# Side-chain replacements in a minibinder against a Photobacterium GIY-YIG protein

The target was a GIY-YIG domain-containing protein from Photobacterium.

Target sequence: MEICRKLNEACNSAFEEVLSQSGERVEILDLSKVLFKENGKLITGGLSLGIKLNTTGIYILESPTGELVYVGQGGKQKSTPLNDRILQELRLYTKSPKGSNGGTISKNIQQIDNIKFESKEQWRLFISSYKLKILHSESWEVSINLIEAFIMEAIKPKYNINK

Starting minibinder: SSERAREKVSNEEAREVLREEIDRFAAVAERADRDRRRVLRELRRELKAVDRAIEEGRDLGLTRGFMDFIKEMVGLIIEKILA

Here is the predicted structure of the unmutated complex.
């Protein structure tokens, strides 16, 4: 229990103090500004992160209490750009007669917390209290697997149930 | 300071750190059970992938802050495994 707390603190330090100071790019996104208009209404067109993410990186979801609860990566060469990967991951997971659609974050939250988001608006209200931390660099295509593996083993974020 | 963390490290220094951390995981793995050995093998593979990229002449842009992060995380993971 104490070692898990130390690991969570070390990861937060790495993102906000050590890695961000290393000259790598760190972005912290207020998801309410990504998912809602300034007037509080749902954004119904194409979503934008409002920043340029054309490099390789990881994204970490931080709960309102400061817990790191989900980690993912994207933007490797010949793969989905990091920006598009993150936006896809933020979609509400739904099932239909023709299959399932949406992102893994909401799917895993619904499974782990045993809840169901009945609408896109409900999902966005829920996730807007969270922060999305993004570390990205043009030089990380090889290193990104290492960074993700360390975070996965150190923290074991609760919403990363599928390895 | 933040300027120190942004300083690039030489390839020689980066490889020295990476090899040292690989060796730390290997030492722990010798006394670990099967599940822990699998985890350590996966982490060592990723460290080795970075070391090989440097050996192949790739410019990874590694900084002192990144190297400090690696050392810190290896230590904490080992502490967790041995707990």
């Amino acid at each position: 229990m104490e070692i898990c707390r130390k690991l969570n603190e070390a990861c937060n330090s790495a993102f906000e103090e050590v890695l961000s100071q290393s000259g790598e790019r760190v972005e912290i996104l207020d998801l309410s500004k990504v998912l809602f208009k300034e007037n509080g209404k749902l954004i119904t067109g194409g979503l934008s992160l409002g920043i340029k993410l054309n490099t390789t990186g990881i994204y970490i979801l931080e709960s309102p209490t400061g817990e790191l609860v989900y980690v993912g990566q994207g933007g490797k060469q010949k793969s989905t750009p990091l920006n598009d990967r993150i936006l896809q991951e933020l979609r509400l997971y739904t099932k239909s007669p023709k299959g399932s659609n949406g992102g893994t974050i909401s799917k895993n939250i619904q499974q782990i917390d045993n809840i169901k988001f009945e609408s896109k608006e409900q999902w966005r209200l829920f996730i807007s209290s969270y922060k999305l931390k993004i570390l990205h660099s043009e030089s990380w295509e090889v290193s990104i697997n290492l960074i993700e593996a360390f975070i996965m083993e150190a923290i074991k974020p609760k919403y990363n149930i599928n390895k | 300071s933040s300027e120190r963390a942004r300083e690039k490290v030489s390839n020689e220094e980066a490889r020295e750190v990476l090899r040292e951390e690989i060796d730390r995981f290997a030492a722990v793995a010798e006394r670990a059970d099967r599940d822990r050995r699998r985890v350590l093998r996966e982490l060592r593979r990723e460290l080795k992938a970075v070391d090989r990229a440097i050996e192949e002449g790739r410019d990874l842009g590694l900084t002192r802050g990144f190297m400090d992060f690696i050392k810190e995380m290896v230590g904490l993971i080992i502490e967790k495994i041995l707990a």

All structures and outcomes below were computed, and none was tested at the bench.

## Round 1: p.Thr63Val

In the predictions, p.Thr63Val seemed to hurt binding badly, so the starting design remained the current lead. The binder's loop residue Thr63 had rested against target Ser22, whereas the variant could not be placed reliably. Valine has a methyl where threonine has a hydroxyl, which suggested that polarity mattered here.

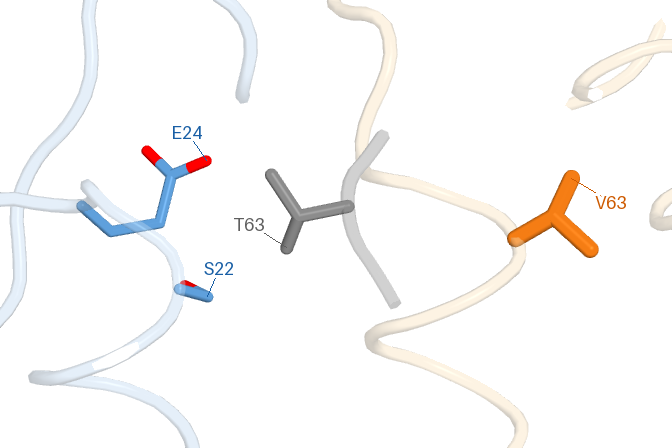
p.Thr63Val laid onto the earlier pose, with the old side chain gray, the new one orange, and target Ser22 and Glu24 blue. Here and below, any dashes link polar atoms that lie close in one sampled model; the discussion ignores those that don't recur across predictions.

## Round 2: p.Arg6Leu and p.Phe25Met

With p.Arg6Leu and p.Phe25Met made, binding was expected to be poorer, and neither was kept. In binder helix 1, Arg6 had lain along target Gln21, Ser22 and Gly23, but the shorter leucine only grazed Ser22. In helix 2, methionine retained little of Phe25's contact with target Phe150. The pose shifted and helix 3 lost contacts too. Either replacement could have been responsible.

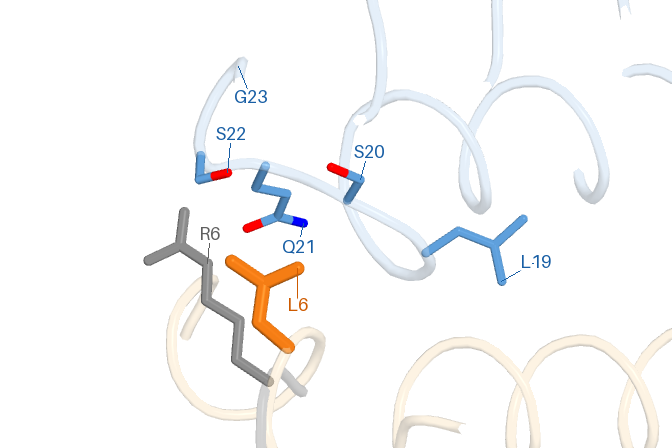
p.Arg6Leu beside the target stretch from Leu19 to Gly23.

## Round 3: p.Glu46Val

Introduced into the current lead, p.Glu46Val produced a predicted gain in binding and was carried forward. Glu46, in binder helix 3, had touched target Asn145 and Leu146; valine met Val142 and Leu146. A small hydrophobic side chain probably suited that nonpolar pair better than a carboxylate did. The gain came even though binder Phe25 and Leu43 lost contact with target Phe150.

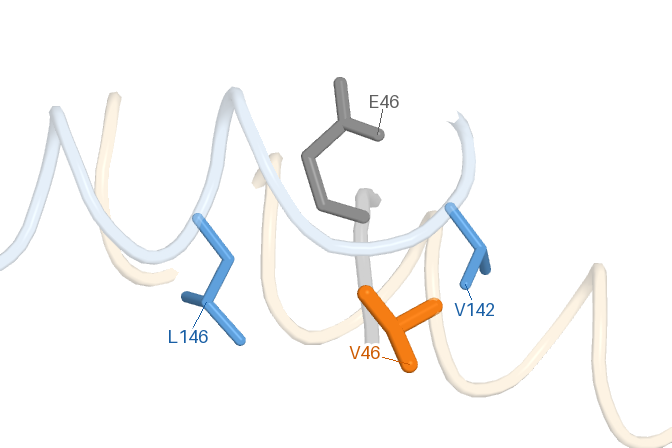
p.Glu46Val with target Val142 and Leu146, the old binder laid onto the new pose.

## Round 4: p.Phe25Leu and p.Arg34Pro

Once p.Phe25Leu and p.Arg34Pro were introduced, the design became a far weaker predicted binder and was dropped. Binder Phe25 had no stable target contact by then, and Arg34 only brushed target Lys163, yet the variant had no dependable pose. Proline may have disturbed helix 3, or leucine the binder's core, but the contacts did not settle it.

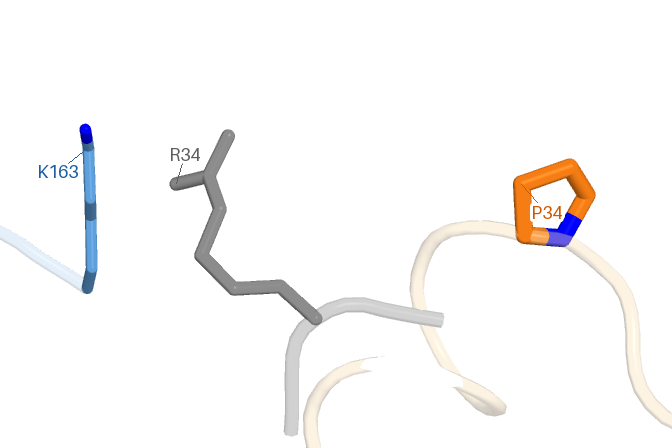
p.Arg34Pro laid onto the earlier pose, near target Lys163.

## Round 5: p.Asp35Ala

As modelled, p.Asp35Ala seemed not to matter for binding, and the current lead stayed. Asp35, in binder helix 3, had formed a salt bridge with target Lys156 while sitting near the like-charged Glu153. Alanine made no lasting contact, so removing an attraction and a repulsion together may have cancelled out.

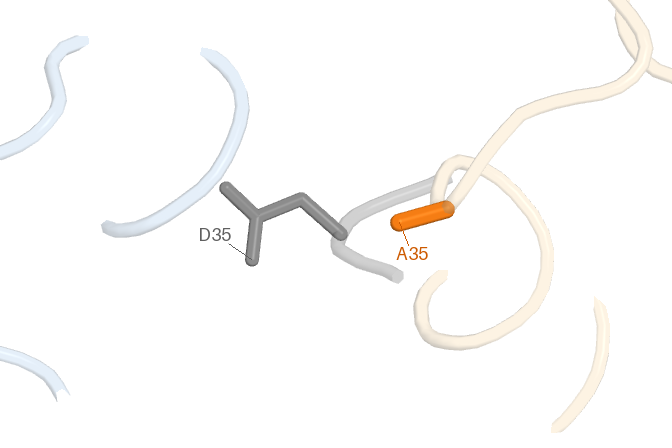
p.Asp35Ala, with the old binder laid onto the new pose and no target residue near enough to draw.

## Round 6: p.Val39Ile and p.Gly65Ala

With p.Val39Ile and p.Gly65Ala made, predicted binding was comparable, and neither was adopted. In binder helix 3, isoleucine met the same target residues as valine: Ala149, Phe150 and Glu153. In helix 4, Ala65 leaned on target Ser22, where glycine had skimmed Val18. The extra methyl groups apparently bought little.

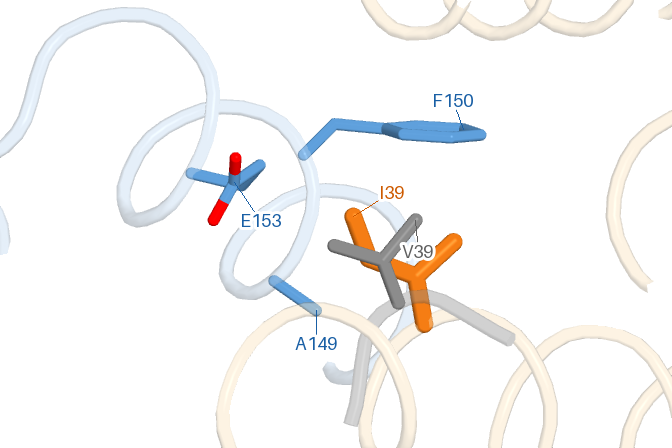
p.Val39Ile against target Ala149, Phe150 and Glu153.

## Round 7: p.Arg38Glu and p.Glu42Asp

Added to the current lead, p.Arg38Glu and p.Glu42Asp produced a loss in computed binding and were discarded. Binder Arg38 had formed a salt bridge with target Glu148 and touched Ala149, and glutamate did neither. Binder Asp42 preserved the contacts with target Asn145 and Leu146. That made the charge reversal the likelier cause, although it was not tested alone.

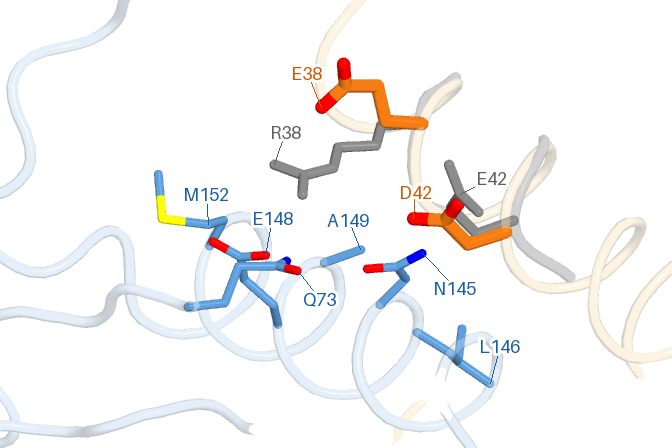
p.Arg38Glu and p.Glu42Asp among target residues including Asn145, Leu146, Glu148 and Ala149.

## Round 8: p.Ala49Gln and p.Met73Gln

Once p.Ala49Gln and p.Met73Gln were introduced, the design became a tighter predicted binder and took over as the current lead. Gln49, in binder helix 3, kept alanine's contact with target Val142. Gln73, in helix 4, stayed against target Phe150 but gave up methionine's contact with Cys11. Nearby, binder Phe69 gained target Phe15 and Val18, while binder Ile70 lost target Phe150. Helix 4 may have settled more favorably, but neither replacement could be credited individually.

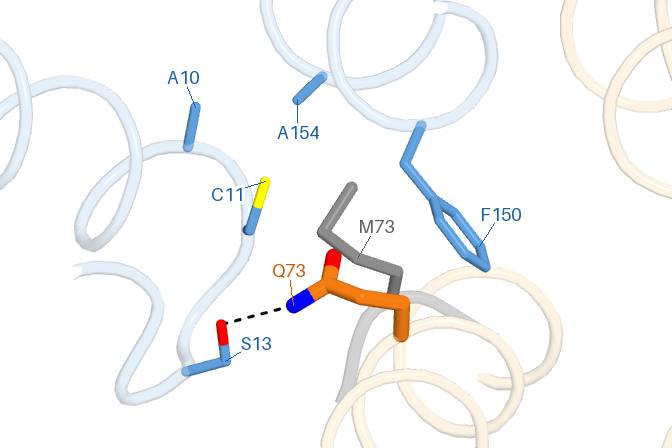
p.Met73Gln with target Ala10, Cys11, Ser13, Phe150 and Ala154.

## Round 9: p.Leu43Phe and p.Gln73Lys

Together, p.Leu43Phe and p.Gln73Lys seemed to hurt predicted binding severely and were rejected. Binder Phe43 kept leucine's contact with target Leu146 and added Phe150, while binder Lys73 kept target Phe150 and added Ser13. The added contacts did not explain the loss. The ring may have crowded the interface, or lysine may have paid a price for bringing charge against a nonpolar surface.

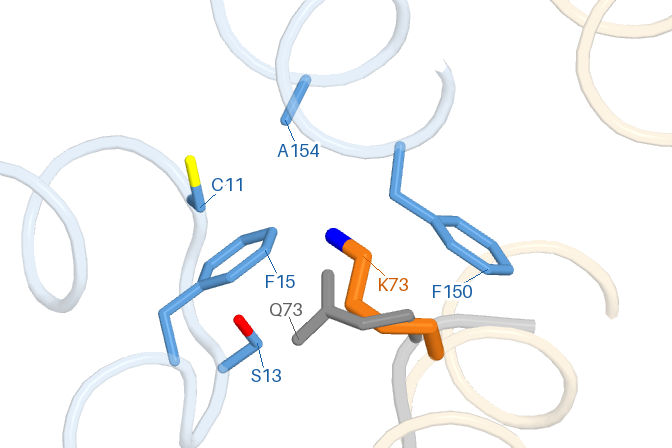
p.Gln73Lys with target Cys11, Ser13, Phe15, Phe150 and Ala154.

## Round 10: p.Arg36Gln

With p.Arg36Gln made, binding was expected to be much poorer, so arginine stayed. Arg36, in binder helix 3, had formed a salt bridge with target Glu153, despite lying near the positive Lys156. With neutral glutamine, no convincing pose emerged. Since this replacement came alone, it pointed to the salt bridge as an anchor.

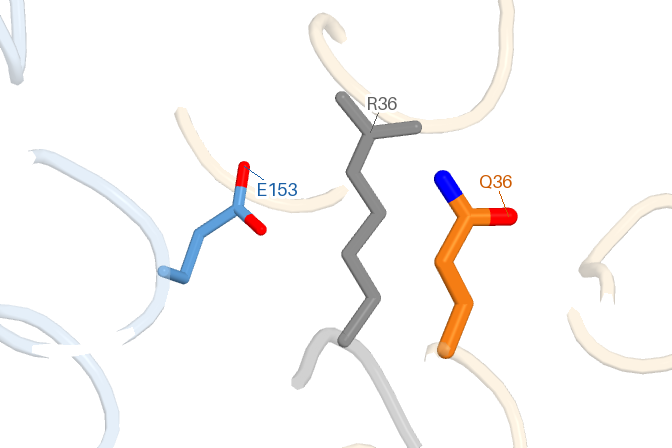
p.Arg36Gln laid onto the earlier pose, beside target Glu153.

## Round 11: p.Leu60Phe and p.Phe69Tyr

Introduced into the current lead, p.Leu60Phe and p.Phe69Tyr produced no net change in predicted binding and were left out. The binder's loop residue Leu60 had grazed target Val142, and phenylalanine found no stable partner. Binder Tyr69 kept target Phe150 but traded Phe15 and Val18 for Ala14, suggesting that either aromatic ring could serve.

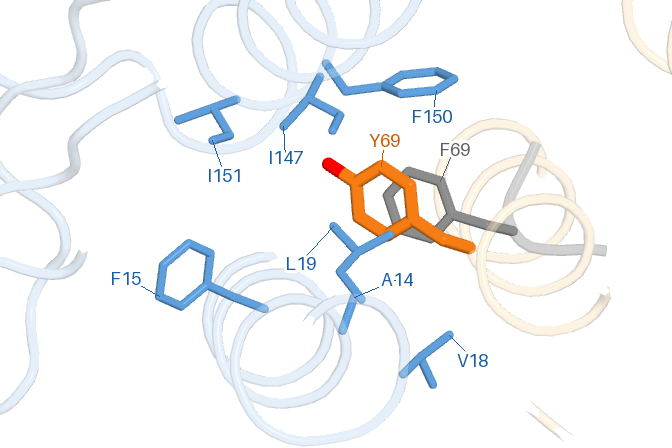
p.Phe69Tyr among target residues including Ala14, Phe15, Val18 and Phe150.

## Round 12: p.Val46Leu and p.Glu72Leu

Once p.Val46Leu and p.Glu72Leu were introduced, modelled binding was neither tighter nor weaker, and the current lead stood. Binder Leu46 touched target Val142 and Leu146 more lightly than valine had, and binder Leu72 lost glutamate's contact with target Ser13. Extra hydrocarbon apparently offered nothing without a close fit.

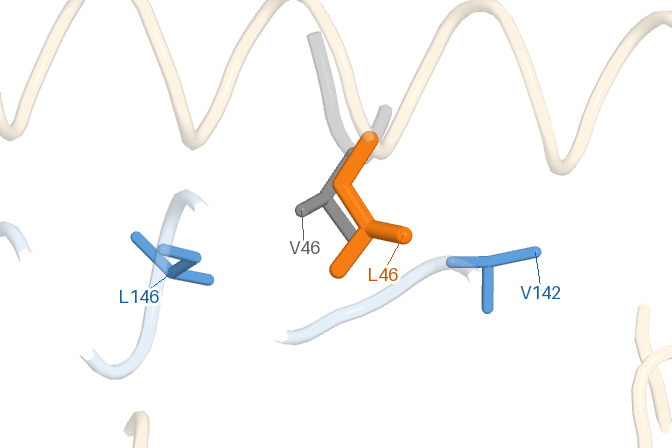
p.Val46Leu beside target Val142 and Leu146.

## Round 13: p.Leu43Tyr and p.Ile77Leu

The pairing of p.Leu43Tyr and p.Ile77Leu seemed to do great harm to computed binding and was dropped. Binder Tyr43 still met target Leu146. In helix 4, Leu77 kept target Glu153 but lost isoleucine's contact with Phe150. That loss may have mattered, though an aromatic residue at binder position 43 had again accompanied a steep fall.

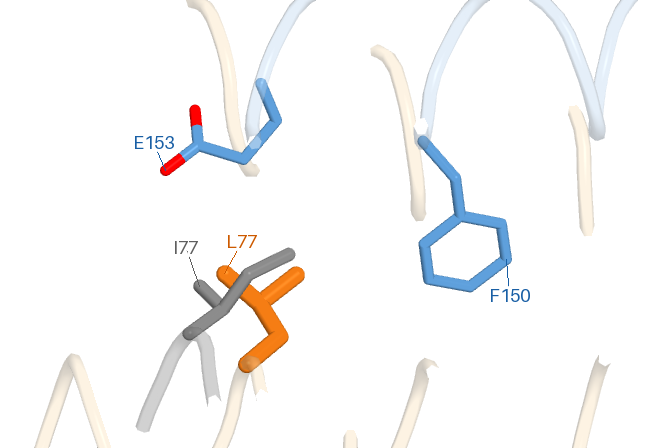
p.Ile77Leu with target Phe150 and Glu153.

## Round 14: p.Asp35Leu and p.Thr63His

With p.Asp35Leu and p.Thr63His made, binding was predicted to be better, and both entered the current lead. Binder Asp35 had only skimmed target Glu153 and Lys156 by this stage, whereas leucine nestled against Met152 and Glu153. Binder His63 gave up threonine's hydrogen bond to target Gln21 and just brushed Ser22.

Since alanine at position 35 had been neutral earlier, leucine's added packing was a more plausible explanation than charge removal alone. Histidine, which unlike valine kept position 63 polar, could also have contributed.

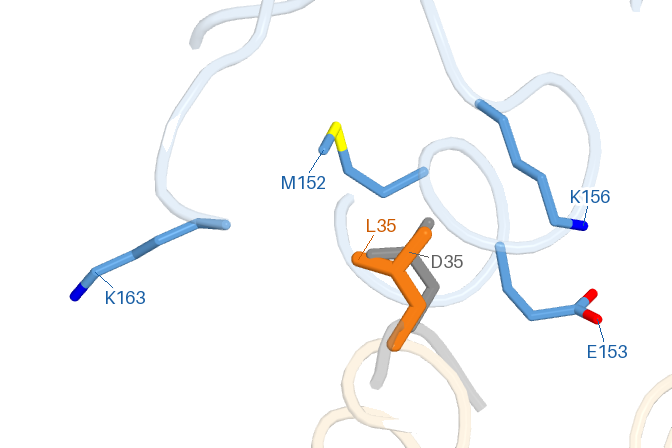
p.Asp35Leu with target Met152, Glu153, Lys156 and Lys163.

## Round 15: p.Arg36Tyr and p.Arg38Asn

Placed in the current lead, p.Arg36Tyr and p.Arg38Asn produced a large predicted loss in binding and were not kept. Binder Tyr36 offered target Glu153 a hydrogen bond in place of a salt bridge, and binder Asn38 lost target Glu148 and Ala149. Neutral side chains apparently could not stand in for the two charge pairs.

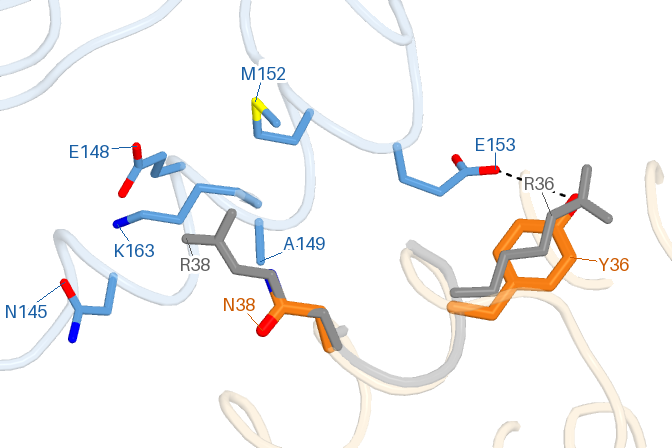
p.Arg36Tyr and p.Arg38Asn among target residues including Glu148, Ala149 and Glu153.

## The resulting design and what the target favored

The best design came from round 14 and was predicted to bind far better than the start. It carried p.Asp35Leu, p.Glu46Val, p.Ala49Gln, p.Thr63His and p.Met73Gln.

Final sequence: SSERAREKVSNEEAREVLREEIDRFAAVAERADRLRRRVLRELRRVLKQVDRAIEEGRDLGLHRGFMDFIKEQVGLIIEKILA

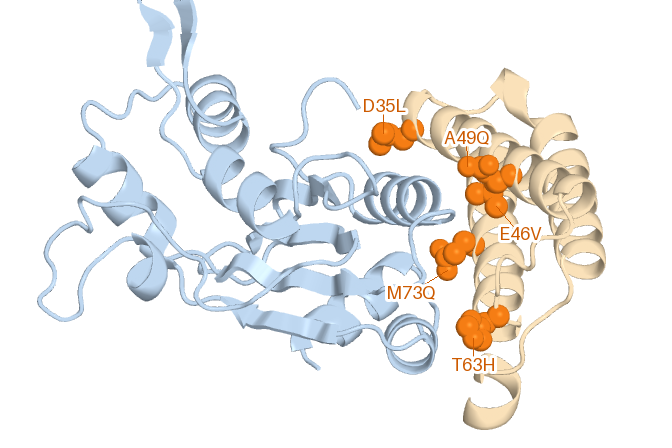
The final complex, with the target pale blue, the binder pale orange and the side chains that differ from the start as orange spheres.

The predictions favored a largely hydrophobic face on binder helices 3 and 4. Leu43, Val46 and Ile70 covered target Leu146, while binder Val39, Phe69, Val74 and Ile77 surrounded target Phe150, and binder Phe66 met target Ser143 and Ile147. The clearest single gain came from a small nonpolar residue at position 46. Leu35, facing target Met152, and Gln73, finally hydrogen-bonded to the backbone of target Cys11, were favored only as members of pairs, as were Gln49 and His63.

Beside that face, the predictions favored arginines at binder positions 36 and 38, opposite target Glu153 and Glu148, with the firmest evidence for Arg36. They argued against removing those charges or putting valine at 63. Less certainly, because the replacements came in pairs, they disfavored aromatics at 43, lysine at 73, leucine at 77, proline at 34, and giving up Arg6 or Phe25.